The target is an NB-ARC domain-containing protein from Triticum (wheat), possibly shown as a single domain of the full protein.

Target sequence: MQTGKDVNNGIMVVAIVGVGGIGKTTLAQKVFNGEAIQGEFSKKIWLSINQNFSDVDLLRRAIIEAGGDAQPPESAKTSLHETLKNTLIDHKTFLVMDDVWNHRAWDDVLKLPLVNAAASGSRVLVTTRDEGVARGVKAIWPYHHVDTLAAEDAWSLLKKQYYVIKRNVRMLPN

Starting binder sequence: MSLKEVKEKLDRLIDRFDELEPIIDDLMKKGMDKSVYQELMIEAQEIYIDLQVLYGRAREIIAAQ

The two are predicted to dock like this:
Amino acid sequence: MQTGKDVNNGIMVVAIVGVGGIGKTTLAQKVFNGEAIQGEFSKKIWLSINQNFSDVDLLRRAIIEAGGDAQPPESAKTSLHETLKNTLIDHKTFLVMDDVWNHRAWDDVLKLPLVNAAASGSRVLVTTRDEGVARGVKAIWPYHHVDTLAAEDAWSLLKKQYYVIKRNVRMLPN
Amino acid sequence: MSLKEVKEKLDRLIDRFDELEPIIDDLMKKGMDKSVYQELMIEAQEIYIDLQVLYGRAREIIAAQ
């Protein structure tokens, strides 16, 4: 169940947590390219994060992925922030941050431009190996775990979580 | 996307999960190797994430009205 608190200024962050391997990235790719969200978001951004990311480089890549003009590598962080904000203004944006090692990528680099520009209903999907990162970006609980449980336990947990959201969907007004 | 359109997508996702559930349950009960149901499990996981995203959207549309 999602809390009613004003977390991430109303931008819902969903987390996929799992140790190494390809399961979390594969799942994020299926969601990103999938039909279910087609037509819901006017901007879709995929950012592969590494442990030692540069703020400037991350912002420059985000601008390109959002459909903005390539920025010089020597661009100031504040200029890139404004350019990203302007590129995203009034667009409902789906952002994937893949393989996040440190919540700083969200909190210090991408959150403000997205919050200050993107339309209501924008969403972030984070993949990470570290549950502490999911907690740090204030992703909605419960997090989706891959490759951390035996298959039977993973399935039992997924079904339990599914039944909760199924019930919630059925309670939506007509 | 309208509330009606979001709800239709939610319903289709639920229908598909409900279709997958007994199939995955049966394969696991029979002790089949993970490789037999792995793609079905991935699809079920994708459905769950899609439900989270779209359910959040439906709530926002309702709150805006």

Every structure and every binding outcome described here was computed; none was measured.

The first mutant was I14L+Y55F, made on the starting design, which served as the first parent. Comment attached to I14L+Y55F: predicted not to matter for binding. The parent stayed. Ile14, in the binder's first helix, packed on the target's Tyr162, Lys166 and Val169, and its backbone hydrogen-bonded to Tyr162. Leu14 kept all of this and added Arg170. Tyr55, in the second helix, lay against the target's Ile165, Asn168, Val169 and Leu172, and Phe55 touched the same four. The tie probably reflects how little changed: both new side chains were close in size and character to the old.

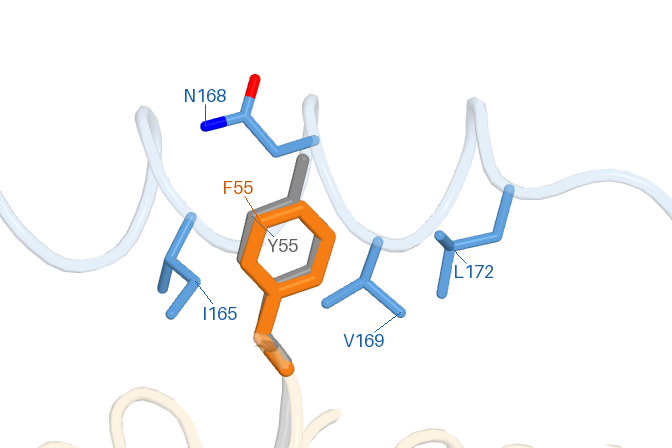
Close-up of Y55F, with the old side chain in gray, the new one in orange and the target's Ile165, Asn168, Val169 and Leu172 in blue. Throughout, dashed lines are the polar contacts of just the one model drawn; the description keeps to bonds found in a majority of the models.

Next came E21K+I24V, both in the first helix. By the model's reckoning, this mutant was as good a binder as the parent, which was kept. Glu21 had packed on the target's Trp155, Lys159 and Tyr163 and hydrogen-bonded to Tyr163. Lys21 kept the packing but lost the hydrogen bond. Val24, like Ile24, rested on Trp155. Elsewhere, the binder's Ala44 let go of Trp155. A lysine beside the target's Lys159 would not be expected to help, so the retained packing may have offset the charge.

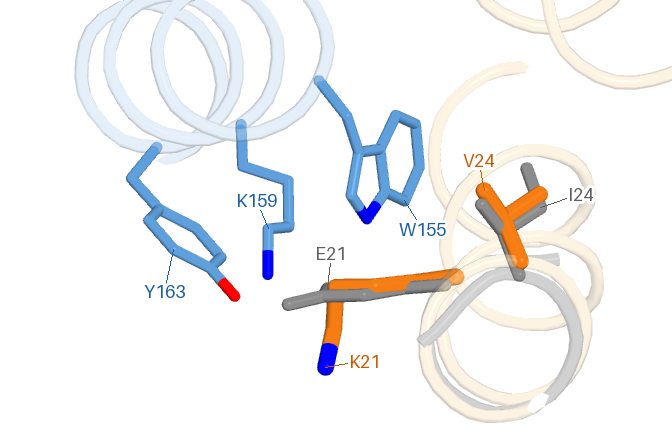
Close-up of E21K and I24V, with the target's Trp155, Lys159 and Tyr163.

The mutant F17M+E60T paired a first-helix mutation with one near the end of the second helix. In the modelled complex it was no more or less sticky toward the target than the parent, and it was not carried forward. Phe17 had packed on the target's Trp155, Leu158 and Tyr162; Met17 kept only Tyr162. Glu60 had formed a salt bridge with Arg123 and a hydrogen bond to the backbone of Gly121. Thr60 instead packed on Ser120 and Gly121 and hydrogen-bonded to Arg123. Threonine is also polar, which may be why the link to Arg123 survived. Nearby, the binder's Lys9 gained a salt bridge with the target's Glu40.

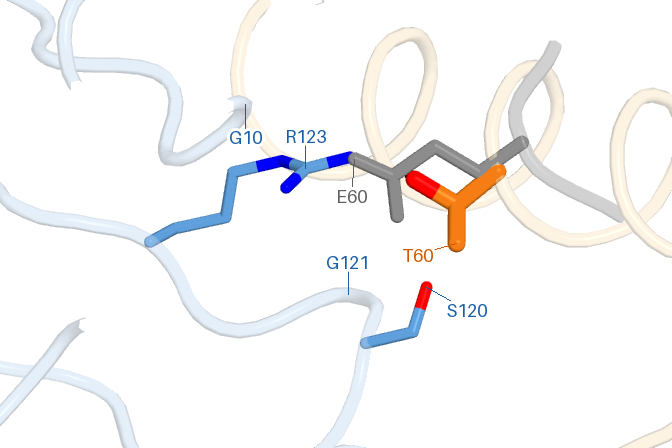
Close-up of E60T, with the target's Gly10, Ser120, Gly121 and Arg123.

E46Q+I49M changed two neighbors in the second helix. With E46Q+I49M, predicted binding improved, and this mutant became the new parent. Glu46 had packed on the target's Lys30, and Ile49 on Val31 and His144. Neither Gln46 nor Met49 held a steady contact in the new model. The binder's Lys9 and Gln45 each lost a hydrogen bond as well, and Leu13 lost its packing on Ala36. The contacts therefore do not explain the gain, and the pair cannot be split.

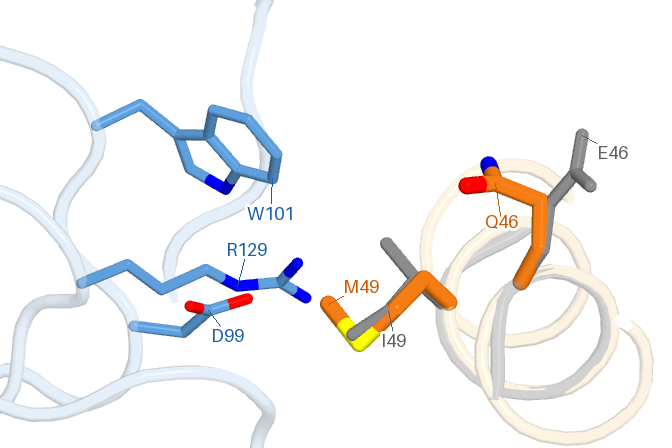
Close-up of E46Q and I49M, the old binder laid onto the new pose, with the target's Asp99, Trp101 and Arg129.

M41F+D50Q, again in the second helix, was built on that new parent. The model said M41F+D50Q weakened the interface with the target, so the parent stayed. Met41 had packed on the target's Trp155; Phe41 covered Ala154 as well. Asp50 had no steady contact, and Gln50 made only faint ones with Gly34, Glu35 and Ala36. Meanwhile the binder's Met28 lost Glu152 and Tyr37 lost Ala151. One possible reading is that the bulkier phenylalanine fitted at its neighbors' expense, but the two mutations were not tested apart.

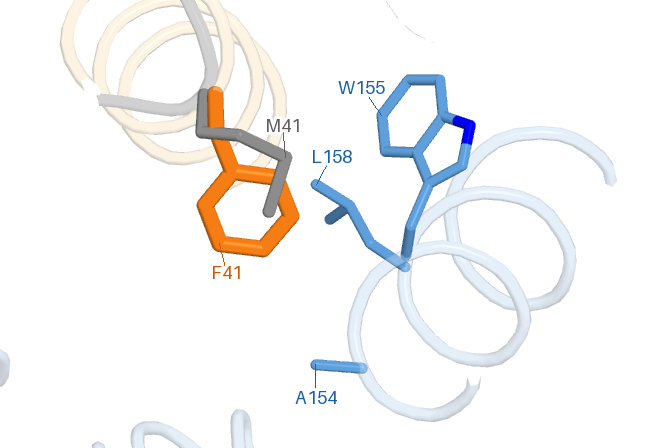
Close-up of M41F, the old binder laid onto the new pose, with the target's Ala154, Trp155 and Leu158.

M49Q+A64V followed, one mutation in mid-helix and one at the binder's tail. Comment attached to M49Q+A64V: seems, by prediction, not to matter for binding. The parent was retained. Neither position had a steady target contact before or after, which fits the tie. The pose did shift, and the binder's Tyr37 lost its packing on the target's Ala151.

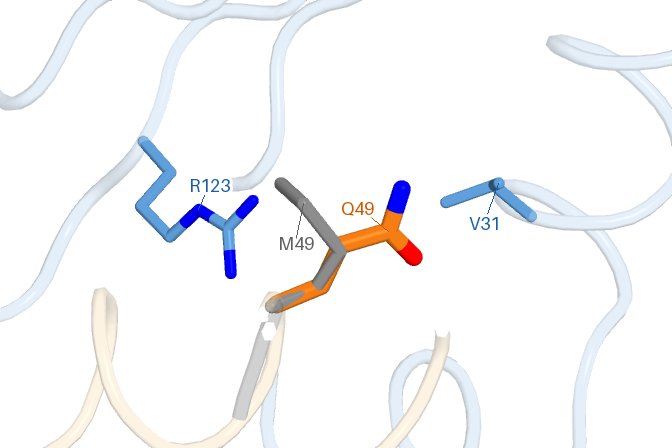
Close-up of M49Q, the old binder laid onto the new pose, with the target's Val31 and Arg123.

D25L+Y55V put one mutation in each helix. By the model's reckoning it was a weaker binder than the parent, and it was dropped. Asp25 had hydrogen-bonded to the target's Trp155 and formed a salt bridge with Lys159; Leu25 only packed on Trp155. Tyr55 had touched Ile165, Asn168, Val169 and Leu172, while Val55 reached Ile165 alone. New contacts from the binder's Lys9 and Leu13 did not rescue the prediction. Since Y55F had been tolerated, the loss at 55 may come from removing the aromatic ring, though D25L could share the blame.

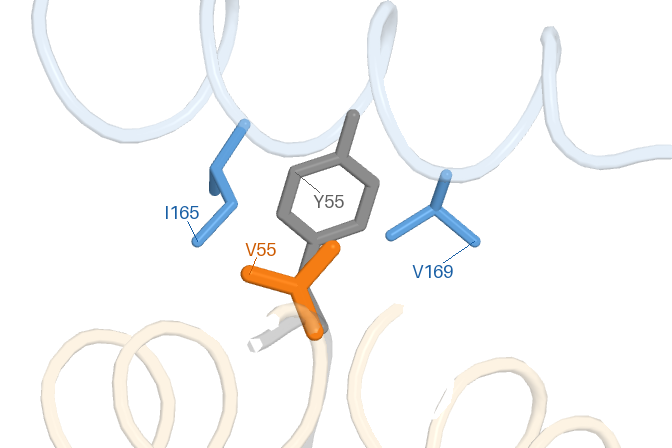
Close-up of Y55V, the old binder laid onto the new pose, with the target's Ile165 and Val169.

D25S+Q46A revisited two positions already mutated. The modelled binder became stickier toward the target, and this mutant became the new parent. Ser25 gave up the salt bridge with the target's Lys159 but kept the hydrogen bond to Trp155. Ala46 packed on Lys30, where Gln46 had held nothing steady. Elsewhere, the binder's Lys34 gained a salt bridge with the target's Asp147, Lys9 a hydrogen bond to the backbone of Gln38, and Ile14 packing on Tyr162. These added contacts may have outweighed the lost salt bridge, but the credit stays shared.

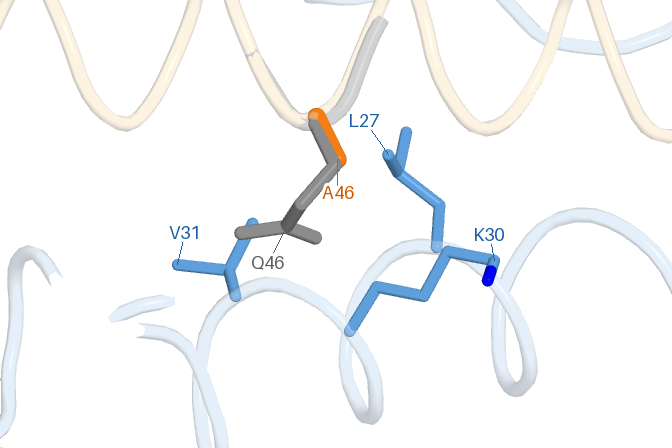
Close-up of Q46A, the old binder laid onto the new pose, with the target's Leu27, Lys30 and Val31.

K34E+D50R reversed the charge at two second-helix positions. With K34E+D50R, predicted binding weakened, and the parent stood. Lys34 had paired with the target's Asp147; Glu34 packed on Ala151 instead. Asp50 had packed on Ala36, whereas Arg50 packed on Val31 and Ile37 and hydrogen-bonded to the backbone of Lys30. The binder's Glu39 also gained a salt bridge with Lys30, while Leu54 lost Ala36. Losing the attraction between Lys34 and Asp147 is a likely cost, though D50R was changed at the same time.

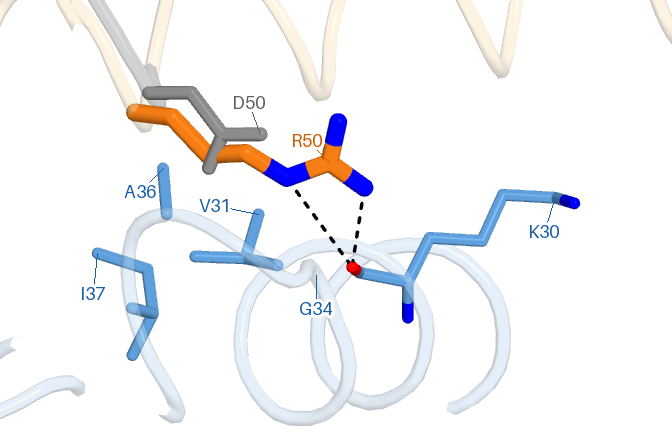
Close-up of D50R, with the target's Lys30, Val31, Gly34, Ala36 and Ile37.

Q45S+R57K trimmed one side chain and swapped one positive residue for another. The model said Q45S+R57K weakened the interface with the target, and the parent was kept. Ser45 still packed on the target's Leu27, as Gln45 had. Lys57 still packed on Glu40 but no longer formed the salt bridge that Arg57 had made. The binder's Met49 also lost Leu125, and Lys9 its hydrogen bond to the backbone of Gln38. The missing salt bridge may account for part of the drop; the pairing leaves that open.

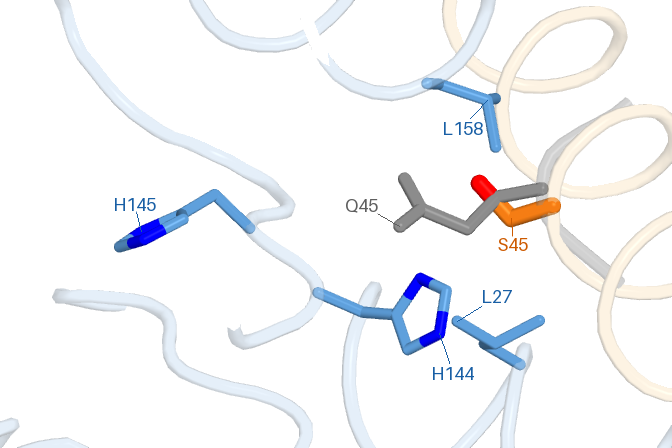
Close-up of Q45S, with the target's Leu27, His144, His145 and Leu158.

R59L+I62M lay near the end of the second helix. Comment attached to R59L+I62M: predicted not to matter for binding, so the parent remained. Position 59 had no steady contact as arginine or as leucine. Met62 packed on the target's Pro173 just as Ile62 had, one oily side chain replacing another, which may be why little changed. The binder's Gln45 gained a hydrogen bond to His144, while Lys7 lost one to the backbone of Pro173.

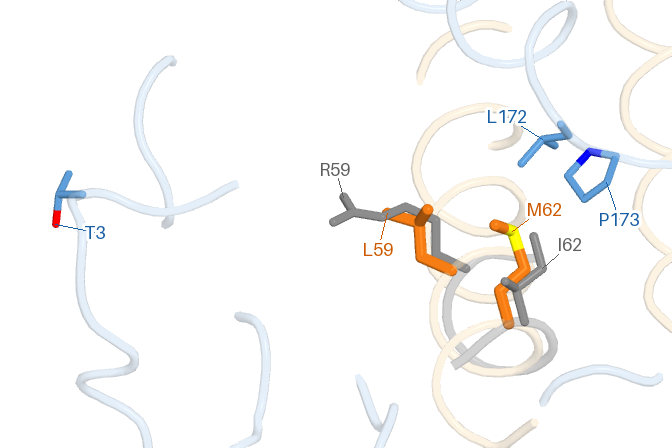
Close-up of R59L and I62M, with the target's Thr3, Leu172 and Pro173.

Y48M+L54K altered two contact positions in the second helix. By the model's reckoning, this was a far weaker binder than the parent, which stayed. Met48 kept the target's Leu158, Gln161, Tyr162 and Ile165 but lost His144. Leu54 had packed on Ala36 and Glu40; Lys54 exchanged that for a salt bridge with Glu40. Elsewhere, the binder's Lys34 lost Asp147 and Asp50 lost Ala36. Putting a charge where an oily side chain had packed may have been costly, but the contribution of Y48M is unresolved.

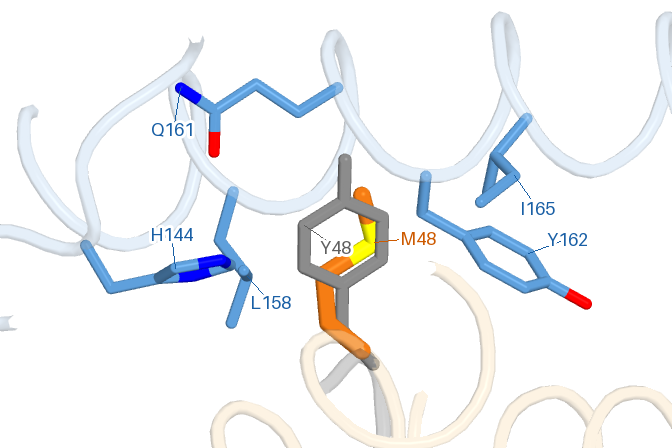
Close-up of Y48M, with the target's His144, Leu158, Gln161, Tyr162 and Ile165.

L10I+D50Q joined a subtle first-helix swap to a mutation seen before in other company. The modelled binder was stickier toward the target than the parent, and it became the new parent. Ile10 packed on the target's Val169, as Leu10 had. Asp50 had packed on Ala36; Gln50 packed on Gly34 and Ala36 and hydrogen-bonded to the backbone of Glu35 and Ala36. Those hydrogen bonds may explain the gain, which came despite lost contacts at the binder's Lys9 and Ile14. L10I was not separated out.

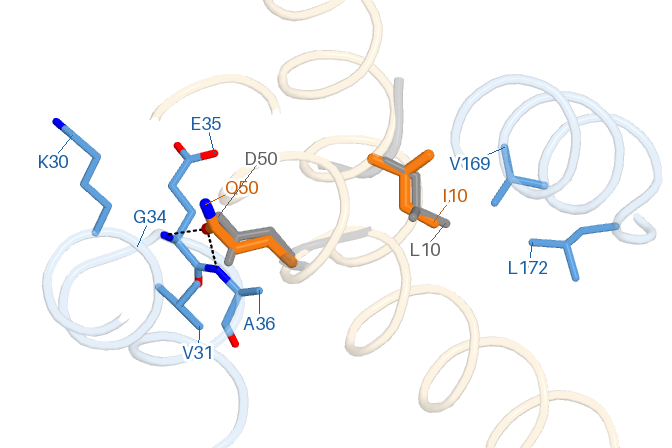
Close-up of L10I and D50Q, with the target's Lys30, Val31, Gly34, Glu35, Ala36, Val169 and Leu172.

E39D+Y48H came next, both in the second helix. With E39D+Y48H, predicted binding held steady, and the parent was unchanged. Position 39 touched nothing steadily in either form. Tyr48 had packed on the target's His144, Leu158, Gln161, Tyr162 and Ile165; His48 kept only Leu158 and Gln161. The contacts alone would suggest a loss. Histidine is also aromatic, which may have softened the change.

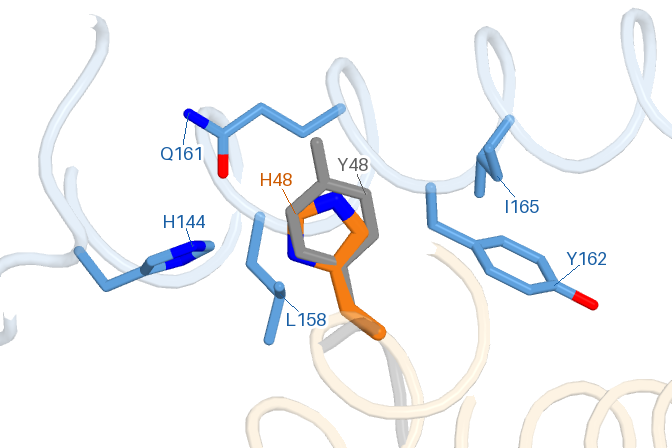
Close-up of Y48H, with the target's His144, Leu158, Gln161, Tyr162 and Ile165.

L3M+V6L sat at the start of the first helix. The model said L3M+V6L left the interface with the target intact, and the parent was kept. Leu3 had only grazed the target's Pro173; Met3 grazed Pro173 and Asn174. Val6 had a faint contact with Glu40 that Leu6 lost. Such marginal positions probably had little to give or lose.

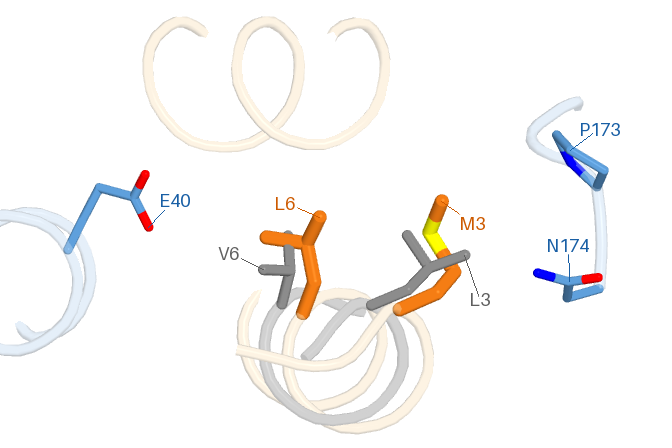
Close-up of L3M and V6L, with the target's Glu40, Pro173 and Asn174.

R59H+E60H placed two histidines near the end of the second helix. Comment attached to R59H+E60H: seems, by prediction, not to matter for binding. The parent was retained. Arg59 had brushed the target's Leu172, and Glu60 had formed a salt bridge with Lys92; neither histidine held a steady contact. The tie suggests that this salt bridge contributed little.

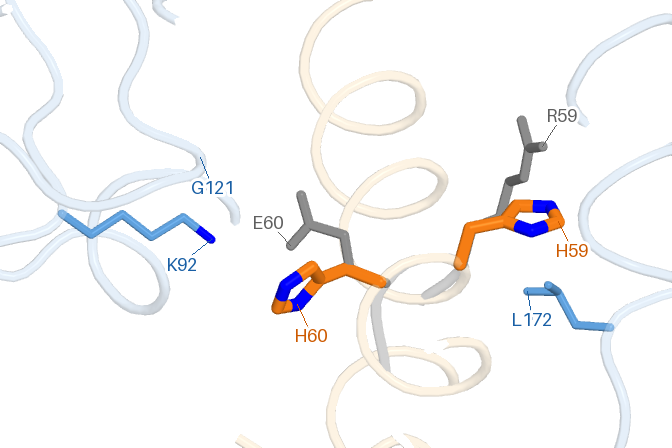
Close-up of R59H and E60H, with the target's Lys92, Gly121 and Leu172.

The overall best was therefore the parent set by L10I+D50Q. It carries L10I, D25S, E46A, I49M and D50Q relative to the start, and it was predicted to bind far better than the starting design, with a confidently modelled interface.

Final binder sequence: MSLKEVKEKIDRLIDRFDELEPIISDLMKKGMDKSVYQELMIEAQAIYMQLQVLYGRAREIIAAQ

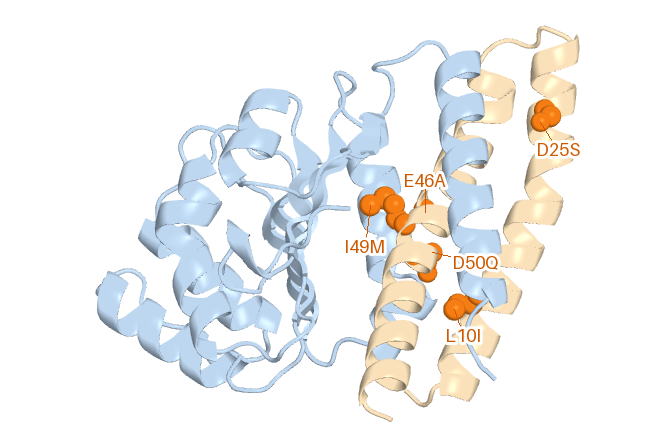
The whole final complex, with the target in pale blue, the binder in pale orange and the side chains that differ from the start as orange spheres.

What does this target want from a binder? The predictions favor two helices that lay oily and aromatic side chains against the target's own helices. Position 55 seems to need an aromatic ring: Phe was tolerated, while Val appeared in a weaker mutant. Position 48 accepted Tyr or His, whereas Met belonged to the pair that fell furthest. That pair also put Lys at 54, so an oily residue there is the safer choice. Met41 is likewise safer than Phe, on the evidence of one paired test.

Polar groups seem to matter where they meet a partner. At 25, a small side chain that hydrogen-bonds to the target's Trp155 is favored over Leu. At 50, Gln looks best when it reaches the backbone of Glu35 and Ala36, although it also appeared in a weaker mutant beside M41F. Lys34 facing Asp147, and Arg57 facing Glu40, are worth keeping. Gln45 changed only alongside Arg57, so its own value is unclear.

At 46, Ala is favored over the original Glu, and Met49 arrived in an improved pair, though Gln49 later tied with it. Positions 3, 6, 59, 60, 62 and 64 look forgiving. The main things to avoid are losing the ring at 55, placing a charge at 54 and putting a negative residue at 34. Each of these warnings comes from paired mutations, so each would merit a test on its own.